# Side-chain preferences of a minibinder for a bacterial heme-binding protein

The binder covered a surface of helices and loops on a bacterial heme-binding protein, where exposed hydrophobic side chains lay among polar groups. All structures and outcomes were computational predictions, untested by experiment.

Target sequence: MNKSLPRASISLAMAKKMAQAAEDKAIKINVPVVISVVDCGANTLLIQRMDNAFVTSVDISLNKAWSACCLKQPTHEITDVVQPGQSLYGLQLTNQQRIVIFGGGFPIIENGQVIGAVGVSGGTVEQDMEIARSALDCFNAE

Starting minibinder: SEREEELARLAQFIVNHVGAAFRDPEARREAAIEMVEEFARAEGFGSDETARVLERVLALLEND

A model of the two together, with the target as the first chain:
């Protein structure tokens, strides 16, 4: 048996490329955002705040990335299951209420494994998701 | 004005987020009220400006 588990984690170099792709999209649609990327352990690799992005989006973008990494799924997929009467009602109250239950966080997946995550905050949830998908497209194109 | 545009942008940001997070209108309203004070303070708005953001948020939520 192996005594340890290897864990792939996204590099800072790739995280910078992803953040730039997200920022390029945000500029194109004129939506100032904060972009956060975390590693496979949900540790912060970078936070990139565009000029005029909301200050509160710093924490929100980081928690979107953190949530997507920890839950291993996009944050928009959580919304319906955490409503009153749904199977995971109360999940949003765990982890010191850090879990984000609306869209804009996506895991970064390589070979079926979550190697990190990206989070975007500053626009509507739809705009945040569009910007975050540009970061994922950058990753997948490499 | 530029300042009024900032207030409107923050109000819309808050409304969009509670709409994405909560299906229940009362939960949306309660969350939005809490967010206004915290987010306006973080943006450096004074008490008059915070009250105007709250007015905008409540009006937007009533109009669905």

The binder's first helix lay across target Phe54, Phe102 and Val125, its following loop met Asp80 and Gln83, and its second helix covered Phe54 to Thr56 and Ile60. Every substitution was made in the binder, on the current lead.

## The loop and its flanking helices

Design 1 changed Ala21 to Met at the end of the first helix, and Phe22 to Tyr and Arg23 to Tyr in the loop. Ala21 had touched target Ile101 and Phe102, Phe22 had grazed Gln83, and Arg23 had formed a salt bridge with Asp80. Predicted affinity increased, making this the current lead. Met21 kept the alanine's partners, Tyr22 reached target Pro84 and Ile101 and hydrogen-bonded to Gln92, and Tyr23 lay against target Thr79, Asp80 and Gln83, hydrogen-bonding to Asp80. Broader packing probably helped, although no substitution was isolated.

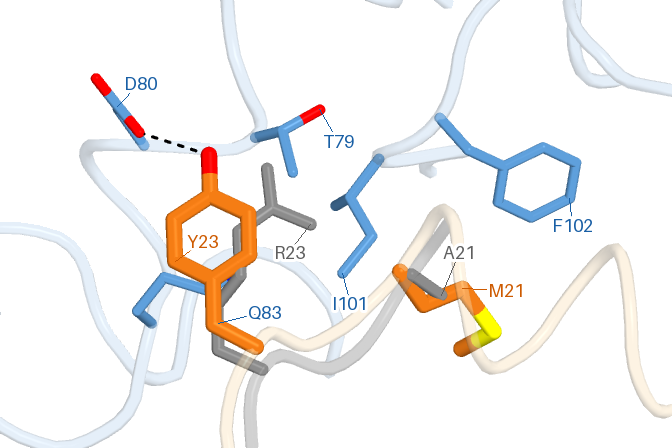
Ala21 to Met and Arg23 to Tyr near target Asp80, Gln83 and Phe102, with old side chains gray, new ones orange and target residues blue. Throughout, dashed lines are the polar contacts of just the one model drawn; the text follows the consensus of the predictions, so the two can differ.

Design 2 combined Asn16 to His, Met21 to Asn and, in the second helix, Phe39 to Tyr. Asn16 had skimmed target Thr124, Met21 had covered Ile101 and Phe102, and Phe39 had rested on Thr56 and Ile60. Predicted affinity decreased sharply. No reliable pose emerged, but polar asparagine may have suited the hydrophobic patch poorly.

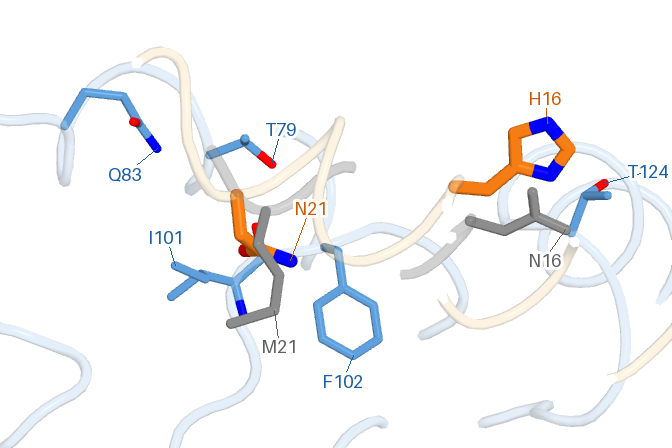
Met21 to Asn and Asn16 to His near target Ile101, Phe102 and Thr124.

Design 3 changed Ala20 to Met, Phe39 to Met and Glu43 to Ile. Ala20 had touched target Phe102 and Val125, and Phe39 target Thr56 and Ile60, while Glu43 had hydrogen-bonded to the target backbone at Val55 and Thr56. The predicted effect was strongly negative. The binder's placement was uncertain, though isoleucine's inability to form those bonds may have contributed.

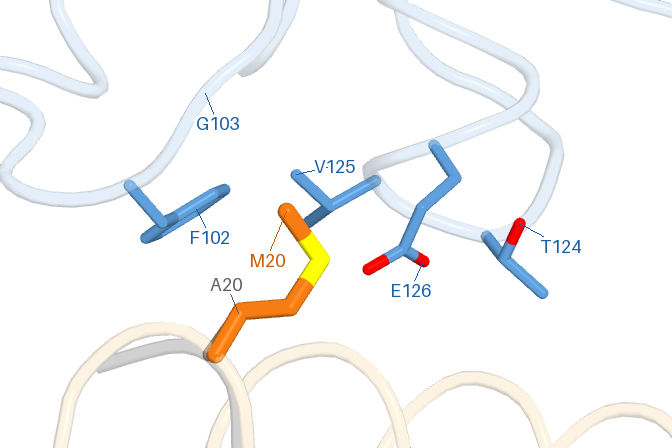
Ala20 to Met, overlaid on the earlier pose, near target Phe102 and Val125.

Design 4 paired Tyr22 to Gly with Glu43 to Asp, replacing the ring on target Pro84 and Ile101 and shortening the acid beside target Val55. By the model, it was far less likely to bind. Without a dependable pose, lost packing and a looser loop remained conjectures.

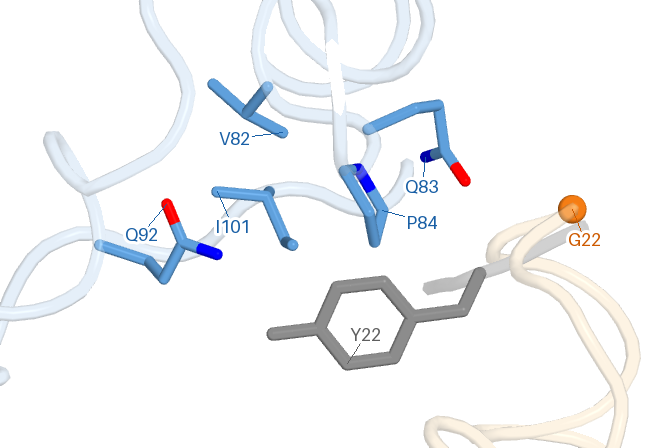
Tyr22 to Gly, overlaid on the earlier pose, near target Pro84, Gln92 and Ile101.

## Around target Phe54 and Val55

Design 5 introduced Arg9 to Ile, Glu34 to Gln and Phe39 to Tyr. Arg9, in the first helix, had touched target Phe54 and hydrogen-bonded to the Asn52 backbone. Glu34, in the second, had no steady partner, and Phe39 had covered target Thr56 and Ile60. The set was expected to reduce affinity greatly. No clear binding mode appeared, and losing arginine's hydrogen bond was only one possible cause.

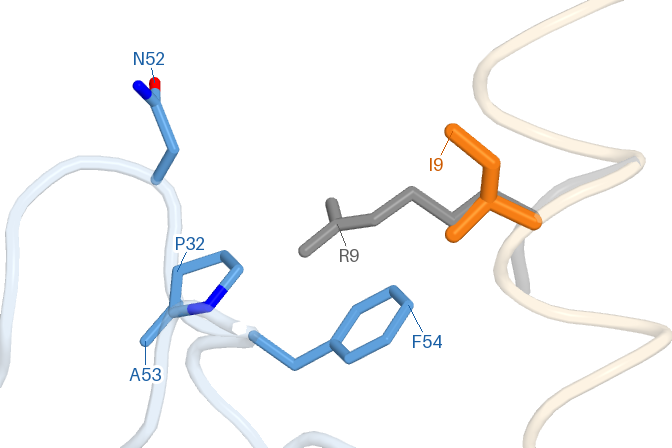
Arg9 to Ile, overlaid on the earlier pose, near target Asn52 and Phe54.

Design 6 changed Leu10 to Gln, Tyr23 to Phe and Glu43 to Ile, at contacts with target Phe54, Asp80 and Val55, respectively. Predicted affinity fell steeply. The complex was unresolved, but less hydrophobic contact and the removal of hydrogen-bonding groups could both have mattered.

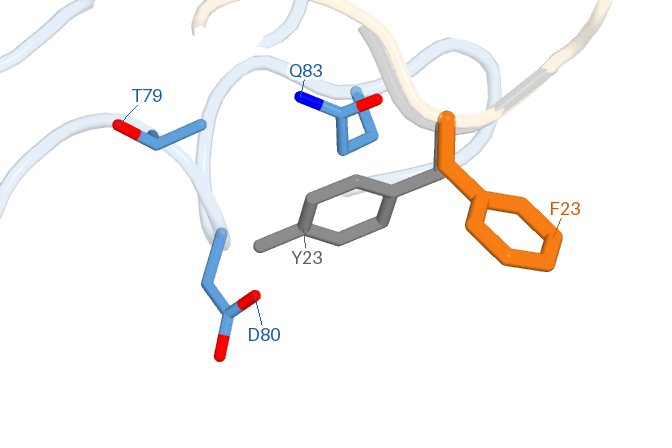
Tyr23 to Phe, overlaid on the earlier pose, near target Thr79, Asp80 and Gln83.

Design 7 carried Tyr23 to Leu, Ala42 to Ile and Glu43 to Asp. Tyr23 had bonded to target Asp80, while the other two had met target Thr56. Binding became much less likely, by the model. No trustworthy pose showed whether branched isoleucine crowded the helix contact.

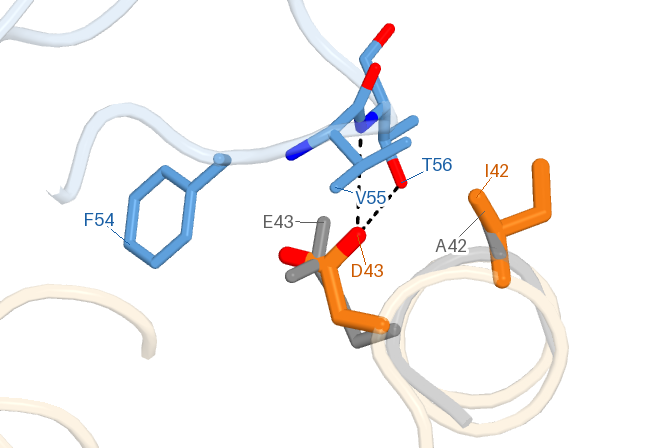
Glu43 to Asp and Ala42 to Ile near target Phe54, Val55 and Thr56.

Design 8 joined Ala40 to Ser, which had no steady target contact, with Glu43 to Asp, at the hydrogen bonds to target Val55 and Thr56. The predicted effect was strongly negative. Asp43 only grazed Val55, although binder Asn16 and His17 gained contacts around target Val125. In this setting the shorter acid apparently failed to reach the backbone, though Ser40 might also have disturbed the helix.

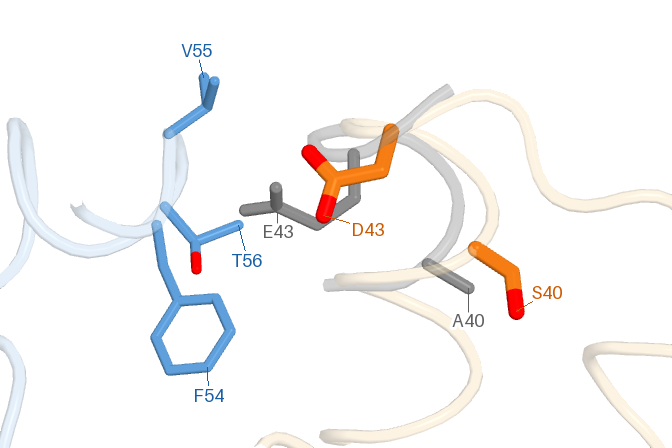
Glu43 to Asp and Ala40 to Ser near target Phe54, Val55 and Thr56.

## Along the first helix

Design 9 changed Arg9 to Leu, beside target Asn52 and Phe54, and Tyr22 to His, beside target Pro84, Gln92 and Ile101. Predicted affinity decreased greatly. With no credible pose, contacts could not explain the loss.

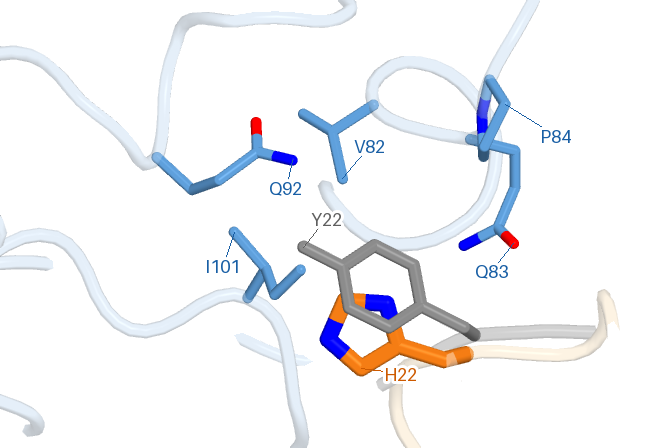
Tyr22 to His, overlaid on the earlier pose, near target Pro84, Gln92 and Ile101.

Design 10 combined Ala20 to Tyr and Met21 to Gln, both at contacts with target Phe102, with Glu34 to Phe, which had no steady partner. It was expected to reduce affinity severely. The binder could not be placed reliably, perhaps because tyrosine was too bulky or glutamine too polar.

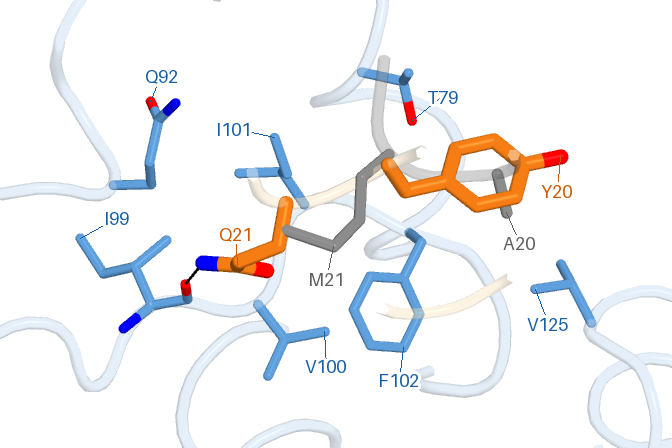
Ala20 to Tyr and Met21 to Gln near target Ile101, Phe102 and Val125.

Design 11 changed Arg9 to Phe and Leu10 to Tyr, both against target Phe54, and Tyr22 to Gly, against target Pro84 and Ile101. The model judged it far less likely to bind. No pose was secure enough to show how the added rings fitted.

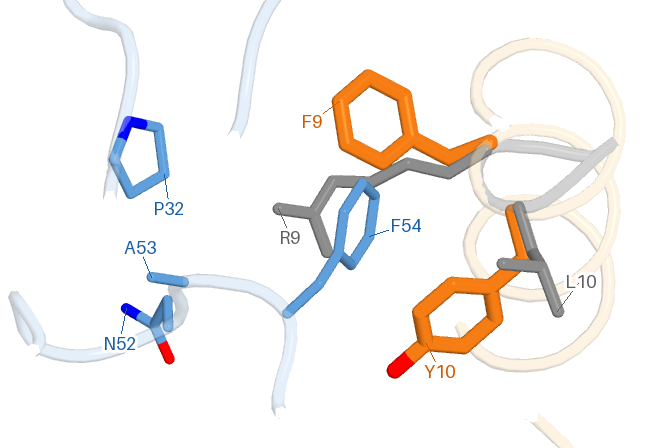
Arg9 to Phe and Leu10 to Tyr near target Asn52 and Phe54.

Design 12 introduced Leu10 to Asn, Tyr23 to Phe and Glu43 to Asp, where the old residues had met target Phe54, Asp80 and Val55, respectively. Predicted affinity dropped sharply. The arrangement was uncertain, but a small amide plausibly covered Phe54 poorly.

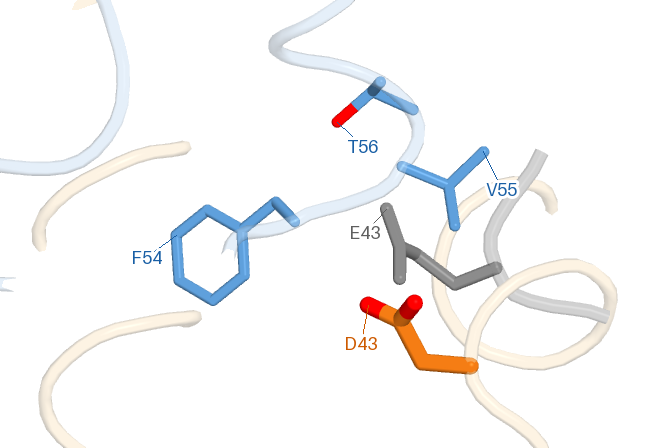
Glu43 to Asp near target Phe54, Val55 and Thr56.

Design 13 changed Asn16 to Ser, His17 to Glu and Phe39 to Tyr. Asn16 had grazed target Thr124, His17 had touched Phe102, and Phe39 had covered Thr56 and Ile60. The predicted effect was positive, and this became the current lead. Ser16 settled against target Thr124 and hydrogen-bonded to the Val125 backbone, while Glu17 and Tyr39 kept their predecessors' partners. Serine's fit may have outweighed the loss of hydrogen bonds from Tyr22 to target Gln92 and from Glu43 to target Thr56. Tyr39, shared with designs 2 and 5, was evidently tolerated here.

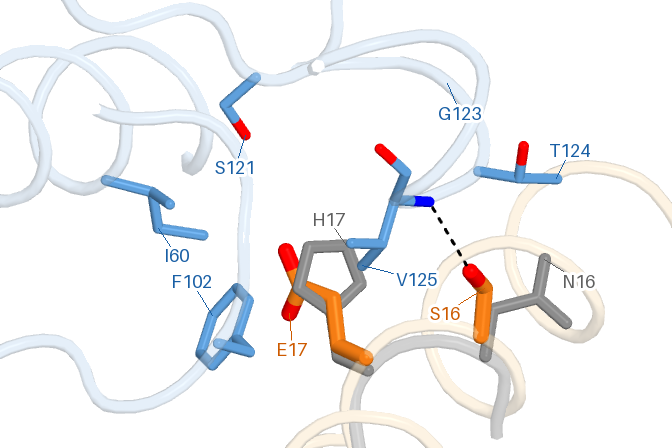
His17 to Glu and Asn16 to Ser near target Phe102, Thr124 and Val125.

Design 14 paired Leu10 to Met with Phe13 to Met. Both old residues had touched target Phe54, and Phe13 also Gly122. The pair was expected to enhance affinity and was carried forward. Those contacts persisted, and Met13 reached target Gly123. Binder Glu6 gained target Phe54, and Glu17 gained Val125 while approaching the like charge of target Asp128. Flexible methionines may have followed this surface more closely.

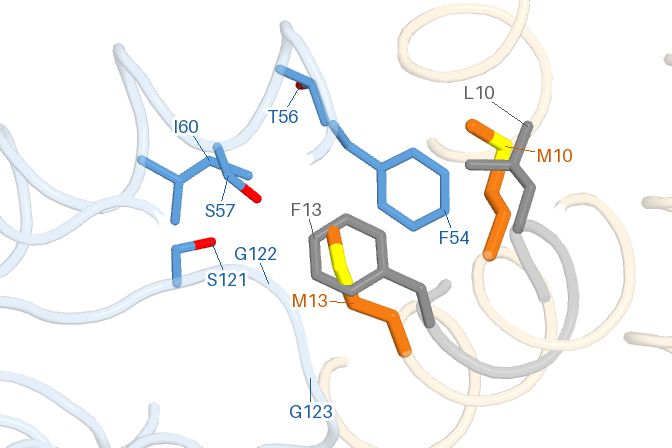
Phe13 to Met and Leu10 to Met near target Phe54, Gly122 and Gly123.

## The second helix and the loop

Design 15 changed Tyr22 to Gly, Ala42 to Thr and Glu43 to Asp. Tyr22 by then only brushed target Gln83, Ala42 touched Thr56, and Glu43 met Phe54 and Val55. Predicted affinity was essentially unchanged, and the current lead stood. Thr42 touched target Val55 and Thr56, and Asp43 hydrogen-bonded to both backbones, unlike in design 8. These gains may have offset Tyr23's reduced packing and lost bond to target Asp80.

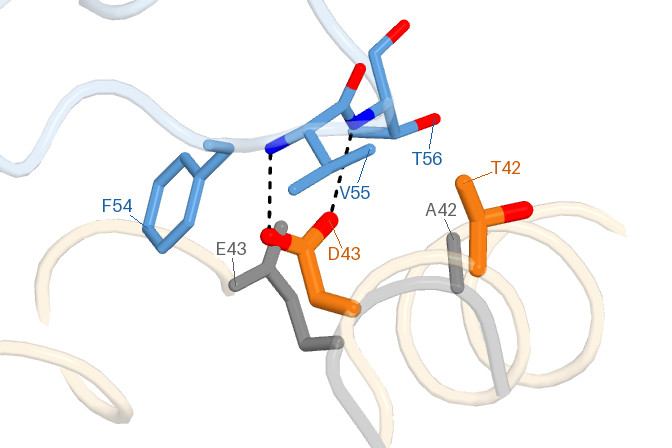
Glu43 to Asp and Ala42 to Thr near target Phe54, Val55 and Thr56.

Design 16 combined Ser16 to Ala, Tyr23 to Leu and Tyr39 to Phe. Ser16 and Tyr23 had hydrogen-bonded to target Val125 and Asp80, respectively, and Tyr39 had covered Thr56 and Ile60. The predicted effect was strongly negative. Phe39 kept those partners, but Ala16 moved to target Phe102 and Leu23 to target Tyr89, suggesting that the binder shifted without its polar anchors.

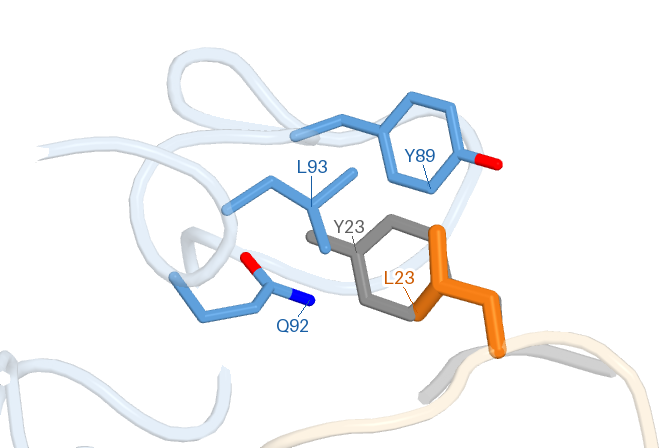
Tyr23 to Leu, with the old binder overlaid on the new pose, near target Tyr89, Gln92 and Leu93.

Design 17 changed Met10 to Phe, Glu17 to Phe and Tyr39 to Ser. Met10 had touched target Phe54, Glu17 target Phe102 and Val125, and Tyr39 target Thr56 and Ile60. Predicted affinity decreased. Both phenylalanines kept the packing partners and the charge opposite target Asp128 was gone, but Ser39 no longer reached Ile60. That loss may have outweighed contacts regained by binder Tyr22 and Glu43.

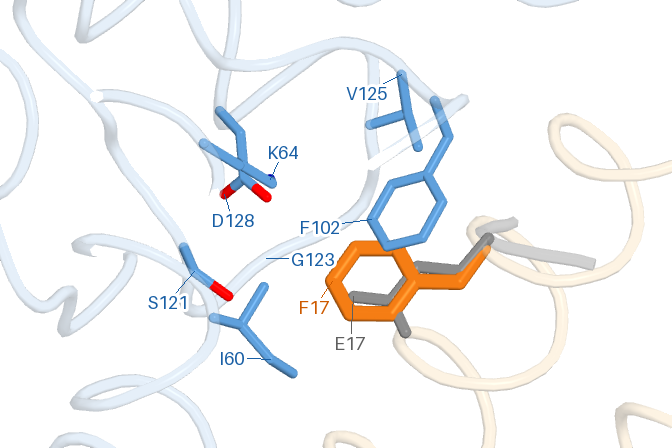
Glu17 to Phe near target Phe102, Val125 and Asp128.

## The whole interface

Design 14 was best overall, with predicted affinity far above the start. It accumulated the substitutions of designs 1, 13 and 14.

Final sequence: SEREEELARMAQMIVSEVGAMYYDPEARREAAIEMVEEYARAEGFGSDETARVLERVLALLEND

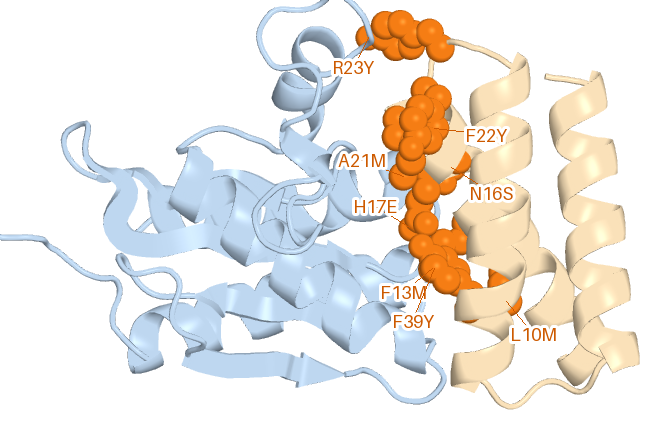
The final complex, with the target pale blue, the binder pale orange and side chains that differ from the start as orange spheres.

The predictions favored flexible hydrophobic side chains at binder positions 10 and 13, over target Phe54, and at 21, over target Ile101 and Phe102, with an aromatic ring at 39 reaching target Ile60. They also favored polar anchors: Ser16 for the target's Val125 backbone, Tyr23 for its Asp80, and an acid at 43 for its Val55 backbone. Glutamate was the safer acid, since aspartate was tolerated only in design 15. Binder Arg9 and a small Ala20 were retained, and Glu17 was acceptable despite a nearby like charge.

The predictions argued against polar amides at 10 or 21, replacing Tyr23, a small residue at 39 and a nonpolar one at 43. Because substitutions always came in groups, each preference remained an inference.